# Nanobody substitutions against an ABM domain-containing protein

The surface this nanobody covers has two main parts: a helical stretch with several charged side chains and a proline, and a β-strand with the loop leading into it. Both belong to an ABM domain-containing protein from Actinomycetes. All structures and outcomes here are computed, and none is measured.

Target sequence: MSVIVSVKIFGDTNVFTRSLEERADEYREISGRGRAQGAIHHQFAVGDGFILVIDEWESAAAFEKFFSDPELNAFIGSVGGDPNAAPEITVGESIDSPDKF

Starting nanobody: DVQLVESGGGLVQAGGSLRLSCAASGFTFRLTAEYWGRQAPGKGREWVSGINGDGGDTAYASSVKGRFTISRDNAKNTLYLQMNNLKPEDTALYYCARQDMDNGESKTYWGQGTQVTVSS

In silico complex, binder last:
């Protein structure tokens, strides 16, 4: 069964949103590697002082292996991530429900 | 509970070397990421170096690449940062972070930091 992953990344959201345009090729490269390693869905949301990453992955193990890459951690810091506020990660198994769409 | 204690900081002349340690006590389930960060006086915080859970992959900030080496000793449950060719701009409070996953939730453990001061 796939998993749904929530990652809450604290930091400077203005730096992050500018990086989406200025460093778009890096985001595409990272997402390409993620898709090759089991990512099914990937989406950002922005809040006050944080970015929310909502992903679906083939397995928790695939996500954990991908997210443990120290170069990804370095990239997060370079695009506004707060090195003193570790990402908050929650993983759950995807389940069917009658209201799913 | 996991506690992290950094050590190995101090005053050193430019060109010198220091080895920082981040010792952990307690038990972790699945170590996913470990890293060193630093904060210089009057500056923002900077990610310095990271290492993955199995110790096979490392990454470095461009400002320290070639001078600093991150490593881990699993038997001692200790993360290291070897700092060579130190420069005055390396002066900062150095801290470690270690992240674990337990029952689908992340937990991150922080050290309190060790001061490194590099004189010219």
């Amino acid at each position: 069964m796939s998993v749904i992953v929530s990652v809450k990344i604290f930091g400077d959201t203005n730096v992050f949103t500018r990086s989406l345009e200025e460093r778009a090729d890096e985001y595409r490269e990272i997402s390409g590697r993620g898709r090759a390693q089991g990512a099914i869905h990937h989406q950002f949301a922005v809040g006050d002082g944080f970015i929310l990453v909502i992903d679906e992955w083939e397995s928790a193990a695939a996500f954990e292996k991908f997210f443990s890459d120290p170069e990804l951690n370095a990239f997060i810091g370079s695009v506004g991530g707060d090195p003193n506020a570790a990402p908050e990660i929650t993983v759950g198994e995807s389940i069917d429900s009658p209201d799913k769409f | 509970d996991v506690q992290l204690v950094e050590s190995g900081g101090g005053l050193v002349q430019a060109g010198g070397s220091l080895r920082l340690s981040c010792a952990a006590s307690g038990f972790t389930f699945r170590l996913t990421a470990e890293y060193w960060g630093r904060q210089a006086p009057g500056k923002g915080r900077e990610w310095v170096s990271g290492i993955n859970g199995d110790g096979g992959d490392t990454a470095y900030a461009s400002s320290v690449k070639g001078r600093f080496t991150i490593s881990r000793d699993n038997a001692k449950n200790t993360l290291y940062l070897q700092m060579n060719n130190l420069k005055p701009e390396d002066t900062a409070l150095y801290y470690c972070a270690r992240q674990d996953m337990d029952n689908g939730e992340s937990k991150t453990y922080w050290g309190q930091g060790t001061q490194v001061t590099v004189s010219s």

Numbering is sequential along each chain and follows no antibody scheme. The binder's CDR1 and CDR2 loops face the helical stretch, while CDR3 runs along the strand. Each step changes the binder and is compared with the parent, the best design so far.

## Step 1: T to E at position 108

T108 in CDR3 rests against target A86. What happens when it becomes glutamate?

Prediction: The variant ranks far lower and is dropped. It has no reliable pose, perhaps because a long, charged side chain suits the small, nonpolar alanine poorly.

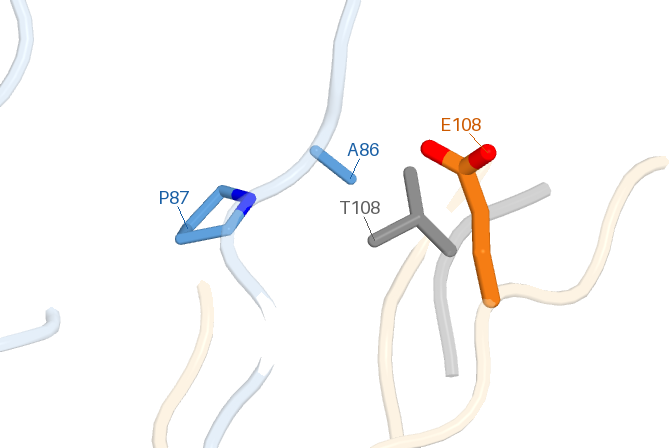
T to E at position 108 near target A86 and P87, with the old side chain gray, the new one orange and target residues blue. The close-ups each come from a single predicted structure, whose polar contacts are dashed; the text follows the consensus of the predictions, so the two can differ.

## Step 2: T to K at position 58 and S to R at position 106

Binder T58 only grazes target P70, while S106 lies against target I89 and hydrogen-bonds to the backbone of P87 and I89. How do lysine and arginine fare in their places?

Prediction: The pair is predicted to be strongly deleterious, and the parent stays. No dependable complex emerges. Arginine may crowd the strand, but this step cannot separate the two substitutions.

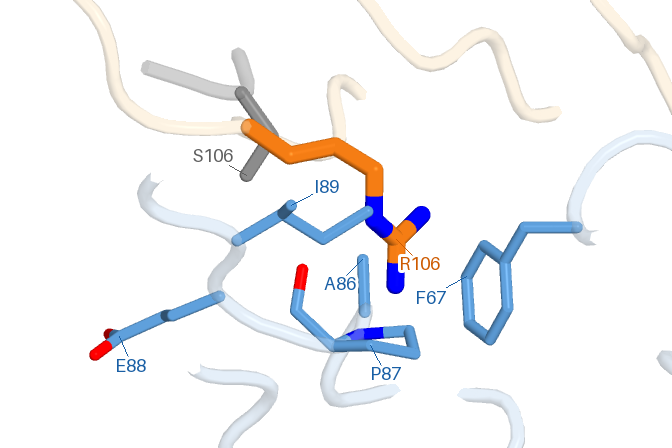
S to R at position 106, laid onto the parent's pose, with target F67 and A86 through I89.

## Step 3: D to K at position 57

D57 in CDR2 sits against target P70. What does reversing its charge do?

Prediction: The variant is predicted to bind better and becomes the parent. K57 keeps the P70 contact and also meets target D69, forming a salt bridge. The gain probably comes from replacing repulsion between two acids with attraction.

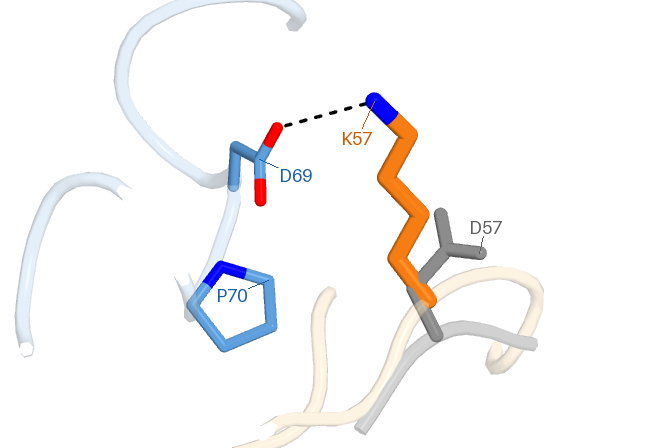
D to K at position 57, beside target D69 and P70.

## Step 4: A to L at position 59

Binder A59 touches target P70 and E71. How does the larger leucine compare?

Prediction: It ranks far worse, so alanine stays. L59 touches the same residues, and binder K57 even gains a salt bridge with target E71. The contacts do not explain the drop, though the space may be too tight for leucine.

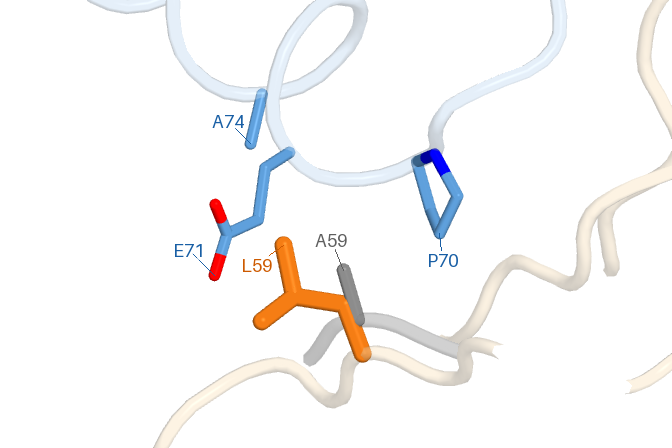
A to L at position 59, with target P70, E71 and A74.

## Step 5: Y to N at position 35

In the parent, binder Y35 only brushes target N73 and P83. What follows from trading it for asparagine?

Prediction: The substitution is predicted to be very harmful and is not kept. The binder has no convincing placement. Such light contacts hardly explain this, but the ring may support the nanobody's own loops.

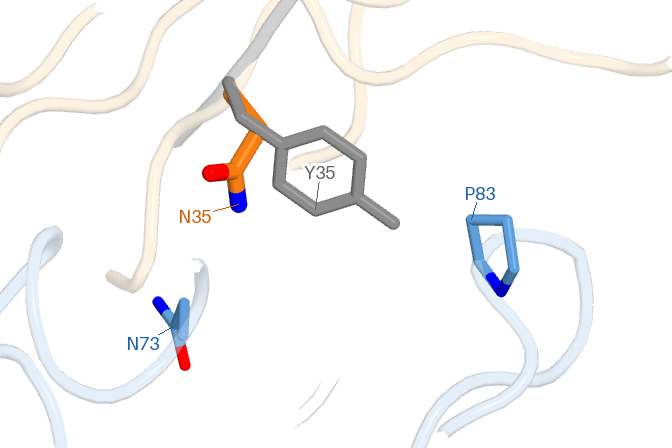
Y to N at position 35, with target N73 and P83.

## Step 6: A to D at position 59

Binder A59 still lies against target P70 and E71. What if it becomes aspartate?

Prediction: The variant ranks far lower and is set aside, with no reliable pose. Repulsion from E71 may contribute, but since uncharged leucine also fares badly, limited room is the simpler inference.

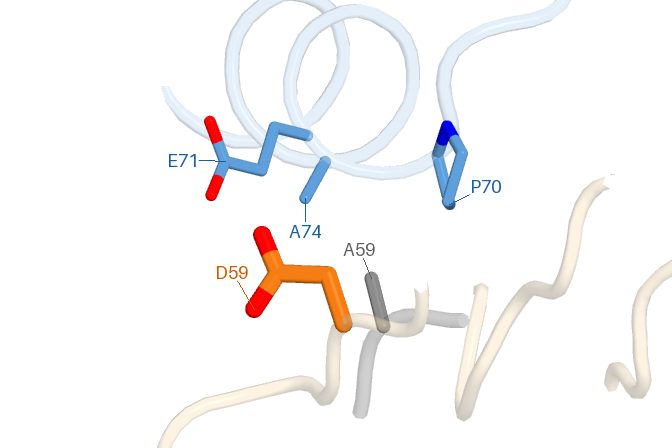
A to D at position 59, with target P70, E71 and A74.

## Step 7: G to R at position 104

G104 in CDR3 shares a backbone hydrogen bond with target V91. What is the effect of arginine here?

Prediction: The variant is predicted to bind much worse, and glycine remains. No trustworthy pose results. Glycine allows backbone shapes that other residues resist, and the loop may need one to meet the strand.

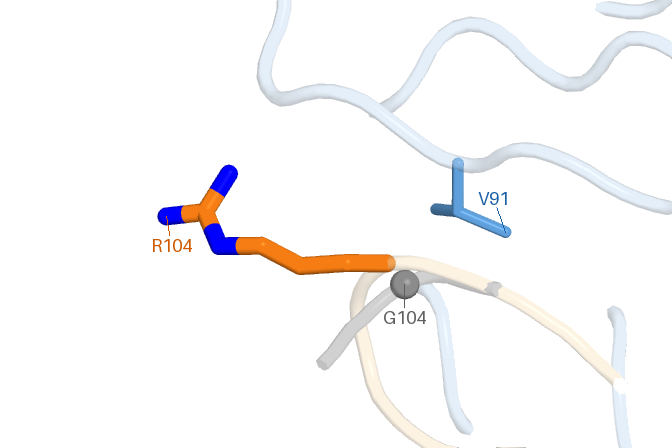
G to R at position 104, beside target V91.

## Step 8: S to R at position 106

Binder S106 nestles against target I89, bonding to its backbone through both hydroxyl and main chain. What does arginine do on its own?

Prediction: It is predicted to be strongly deleterious and is discarded. The pose is uncertain, as in step 2, so this substitution alone suffices for a large loss. Arginine is probably too bulky where the backbones meet.

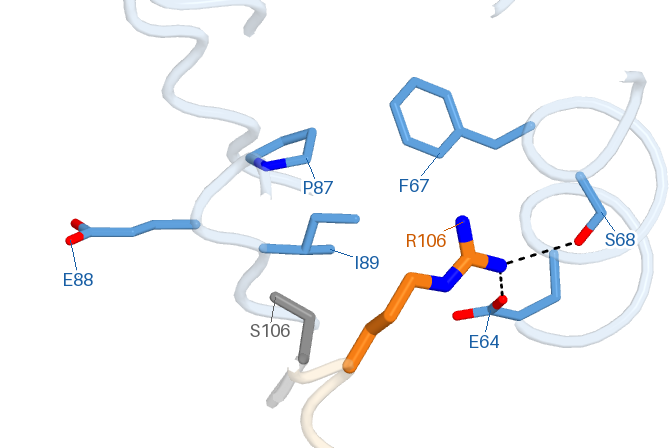
S to R at position 106, with target E64, F67, S68 and P87 through I89.

## Step 9: M to F at position 101 and E to R at position 105

Binder M101 contacts target E64 and I89, and binder E105 leans on target T90 and hydrogen-bonds to it. How do phenylalanine and arginine compare?

Prediction: Together they rank far worse, and neither is kept. The complex cannot be placed with confidence. The rigid ring, the charge reversal or both could disturb the fit of CDR3.

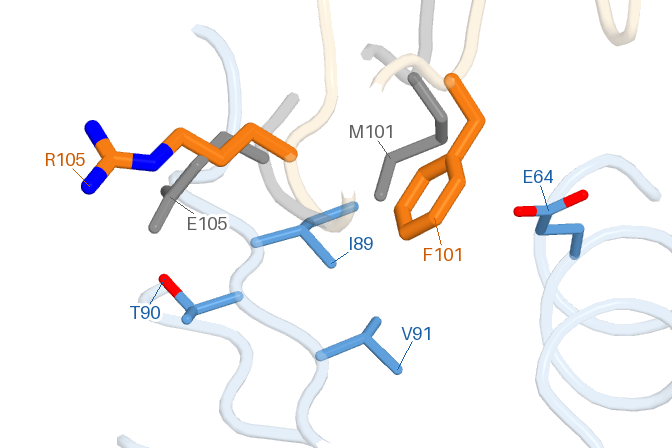
M to F at position 101 and E to R at position 105, with target E64, I89, T90 and V91.

## Step 10: R to Y at position 30 and I to Y at position 51

Binder R30 forms a salt bridge with target E64, while binder I51 scarcely reaches target P70. What if both become tyrosine?

Prediction: The variant ranks lower, leaving the parent in place. Y30 makes no lasting target contact, and Y51 still only grazes P70. Binder A33 and N52 gain contacts with target S68, and N52 with P70. The lost salt bridge may outweigh these, although neither substitution is tested alone.

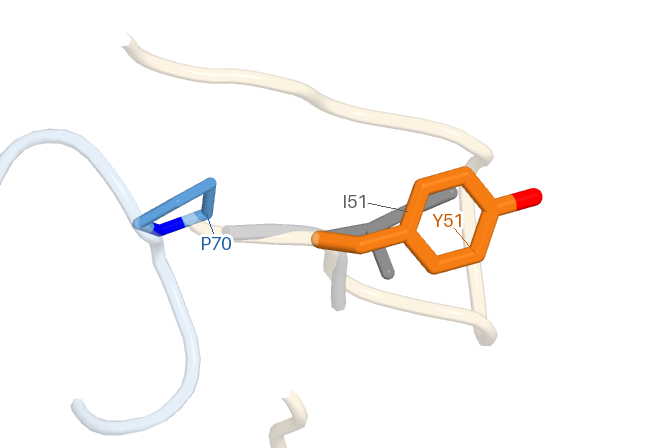
I to Y at position 51, near target P70.

## Step 11: N to D at position 52 and G to D at position 56

In CDR2, N52 rests on target S68, and G56 has no consistent target contact. What do two aspartates do?

Prediction: The pair is predicted to be beneficial, and both carry forward. D52 still rests on S68, D56 finds no steady partner, and binder Q99 loses its hydrogen bond to the backbone of target P87. These contacts do not explain the gain, but attraction to nearby target K65 is plausible.

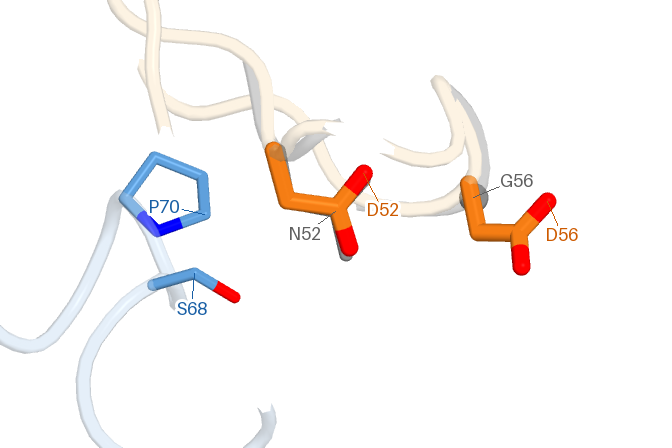
N to D at position 52 and G to D at position 56, with target S68 and P70.

## Step 12: T to L at position 32

T32 in CDR1 makes only glancing contact with target S68. How does leucine fare?

Prediction: It ranks higher, giving a new parent. L32 packs against target E64 and S68, and the bond from binder Q99 to target P87 returns. The longer nonpolar side chain probably fills space that threonine leaves open.

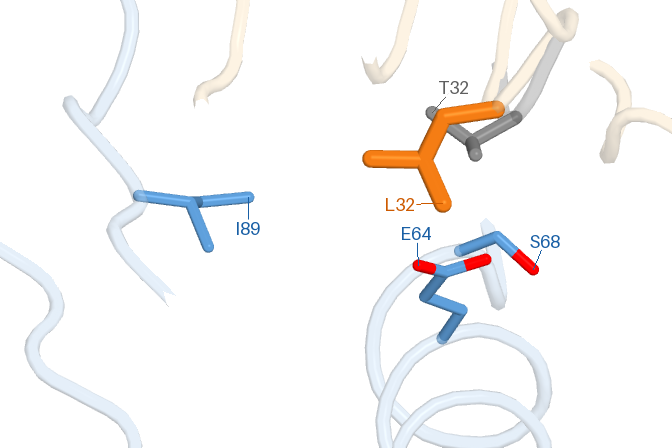
T to L at position 32, with target E64, S68 and I89.

## Step 13: D to S at position 56 and S to G at position 106

In this parent, binder D56 forms a salt bridge with target K65, and binder S106 retains its contacts with target I89. What happens when both shrink?

Prediction: The variant is predicted to bind worse and is dropped. S56 offers K65 a hydrogen bond in place of the salt bridge, G106 keeps only the main-chain bond to I89, and binder Q99 loses its bond to target P87. Either substitution could account for the decline.

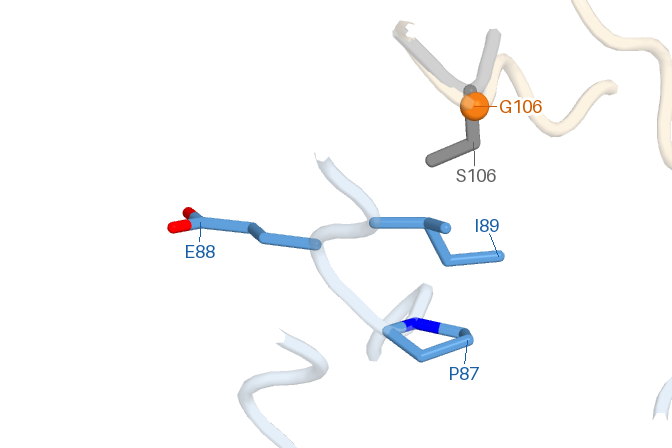
S to G at position 106, with target P87, E88 and I89.

## Step 14: L to H at position 32

Binder L32 lies against target E64 and S68. What does histidine change?

Prediction: The variant ranks far lower, so leucine stays. H32 touches the same residues, but binder D52 and D56 lose their salt bridges with target K65. The flat, polar ring may shift how the neighboring loop meets the helix.

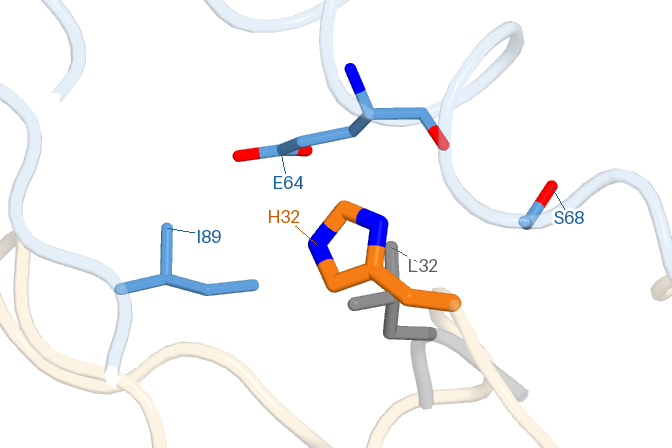
L to H at position 32, with target E64, S68 and I89.

## Step 15: G to L at position 50

G50 in CDR2 just skims target P70. What comes of adding a leucine side chain?

Prediction: It is predicted to be very harmful, and glycine is retained. L50 contacts target P70 and N73, but binder R45 loses a hydrogen bond to target N84, and binder A59 loses touch with target E71. The added bulk may wedge the surfaces apart.

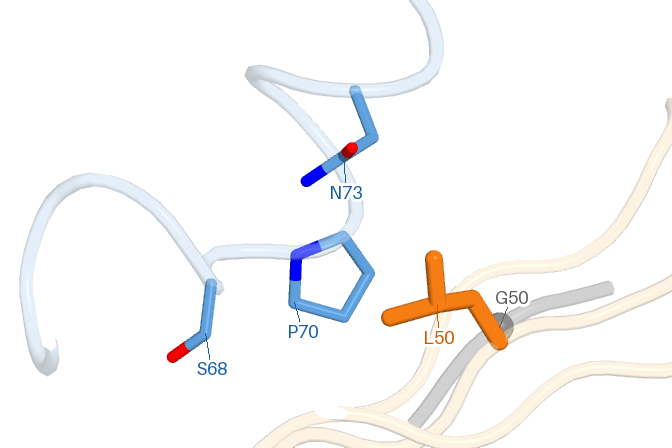
G to L at position 50, with target S68, P70 and N73.

## Step 16: K to W at position 57

Binder K57 touches target D69 and P70, with a salt bridge to D69. How does tryptophan compare?

Prediction: The substitution is predicted to be neutral, and the parent keeps lysine. W57 lacks the salt bridge but spreads across target K65, D69 and P70. Broader packing may offset the lost attraction, and both residues avoid placing an acid beside D69.

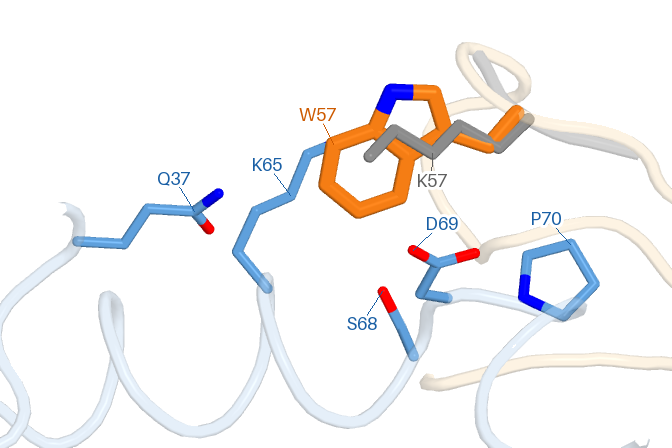
K to W at position 57, with target K65, S68, D69 and P70.

## Step 17: D to W at position 52

Binder D52 forms a salt bridge with target K65 and sits against S68. What does tryptophan do here?

Prediction: It ranks far worse and is not adopted. W52 contacts target K65, S68, D69 and P70 and hydrogen-bonds to the S68 backbone. However, the salt bridges from binder positions 52 and 56 disappear, and binder L32 leaves S68. The large ring seems to gain contacts at its neighbors' expense.

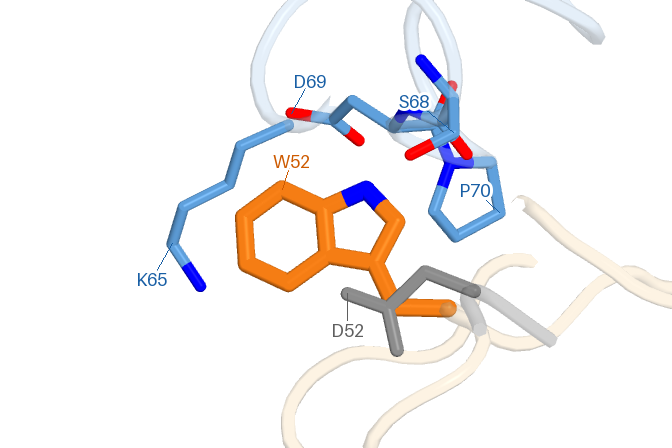
D to W at position 52, with target K65, S68, D69 and P70.

## The substitutions carried forward

The best design overall comes from step 12 and ranks far higher than the start, with a confidently predicted interface. It combines T to L at position 32, N to D at position 52, G to D at position 56 and D to K at position 57.

Final nanobody: DVQLVESGGGLVQAGGSLRLSCAASGFTFRLLAEYWGRQAPGKGREWVSGIDGDGDKTAYASSVKGRFTISRDNAKNTLYLQMNNLKPEDTALYYCARQDMDNGESKTYWGQGTQVTVSS

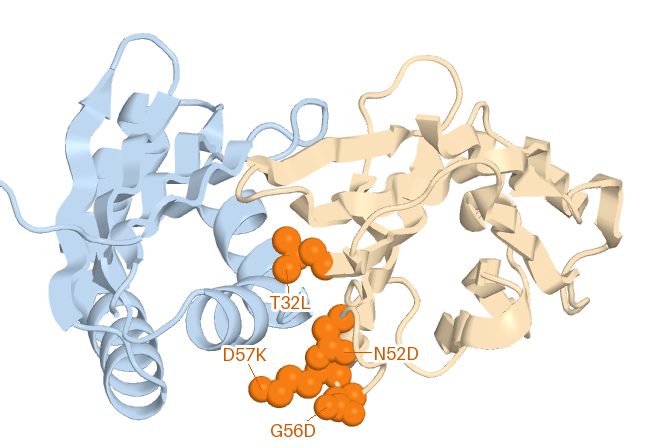
The whole final complex, with the target pale blue, the binder pale orange and the side chains that differ from the start as orange spheres.

## What does this target want from a binder?

Along the helical stretch, the predictions favor locally matched charges: binder R30 beside target E64, binder D52, D54 and D56 around target K65, and binder K57 beside target D69, where tryptophan does about as well. They also favor nonpolar leucine at binder position 32, against target E64 and S68.

Along the strand, they favor close backbone pairing, with binder G104 opposite target V91 and a small serine at position 106 opposite target I89. Binder M101, E105 and T108 add contacts with target I89, T90 and A86, respectively.

The predictions disfavor enlarging binder G50 or A59 near target P70, and replacing binder Y35 with asparagine. They also argue against arginine at binder positions 104 and 106, glutamate at 108, histidine at 32 and tryptophan at 52. In these models, extra contact from one side chain is a poor trade when it disturbs the salt bridges and packing around it.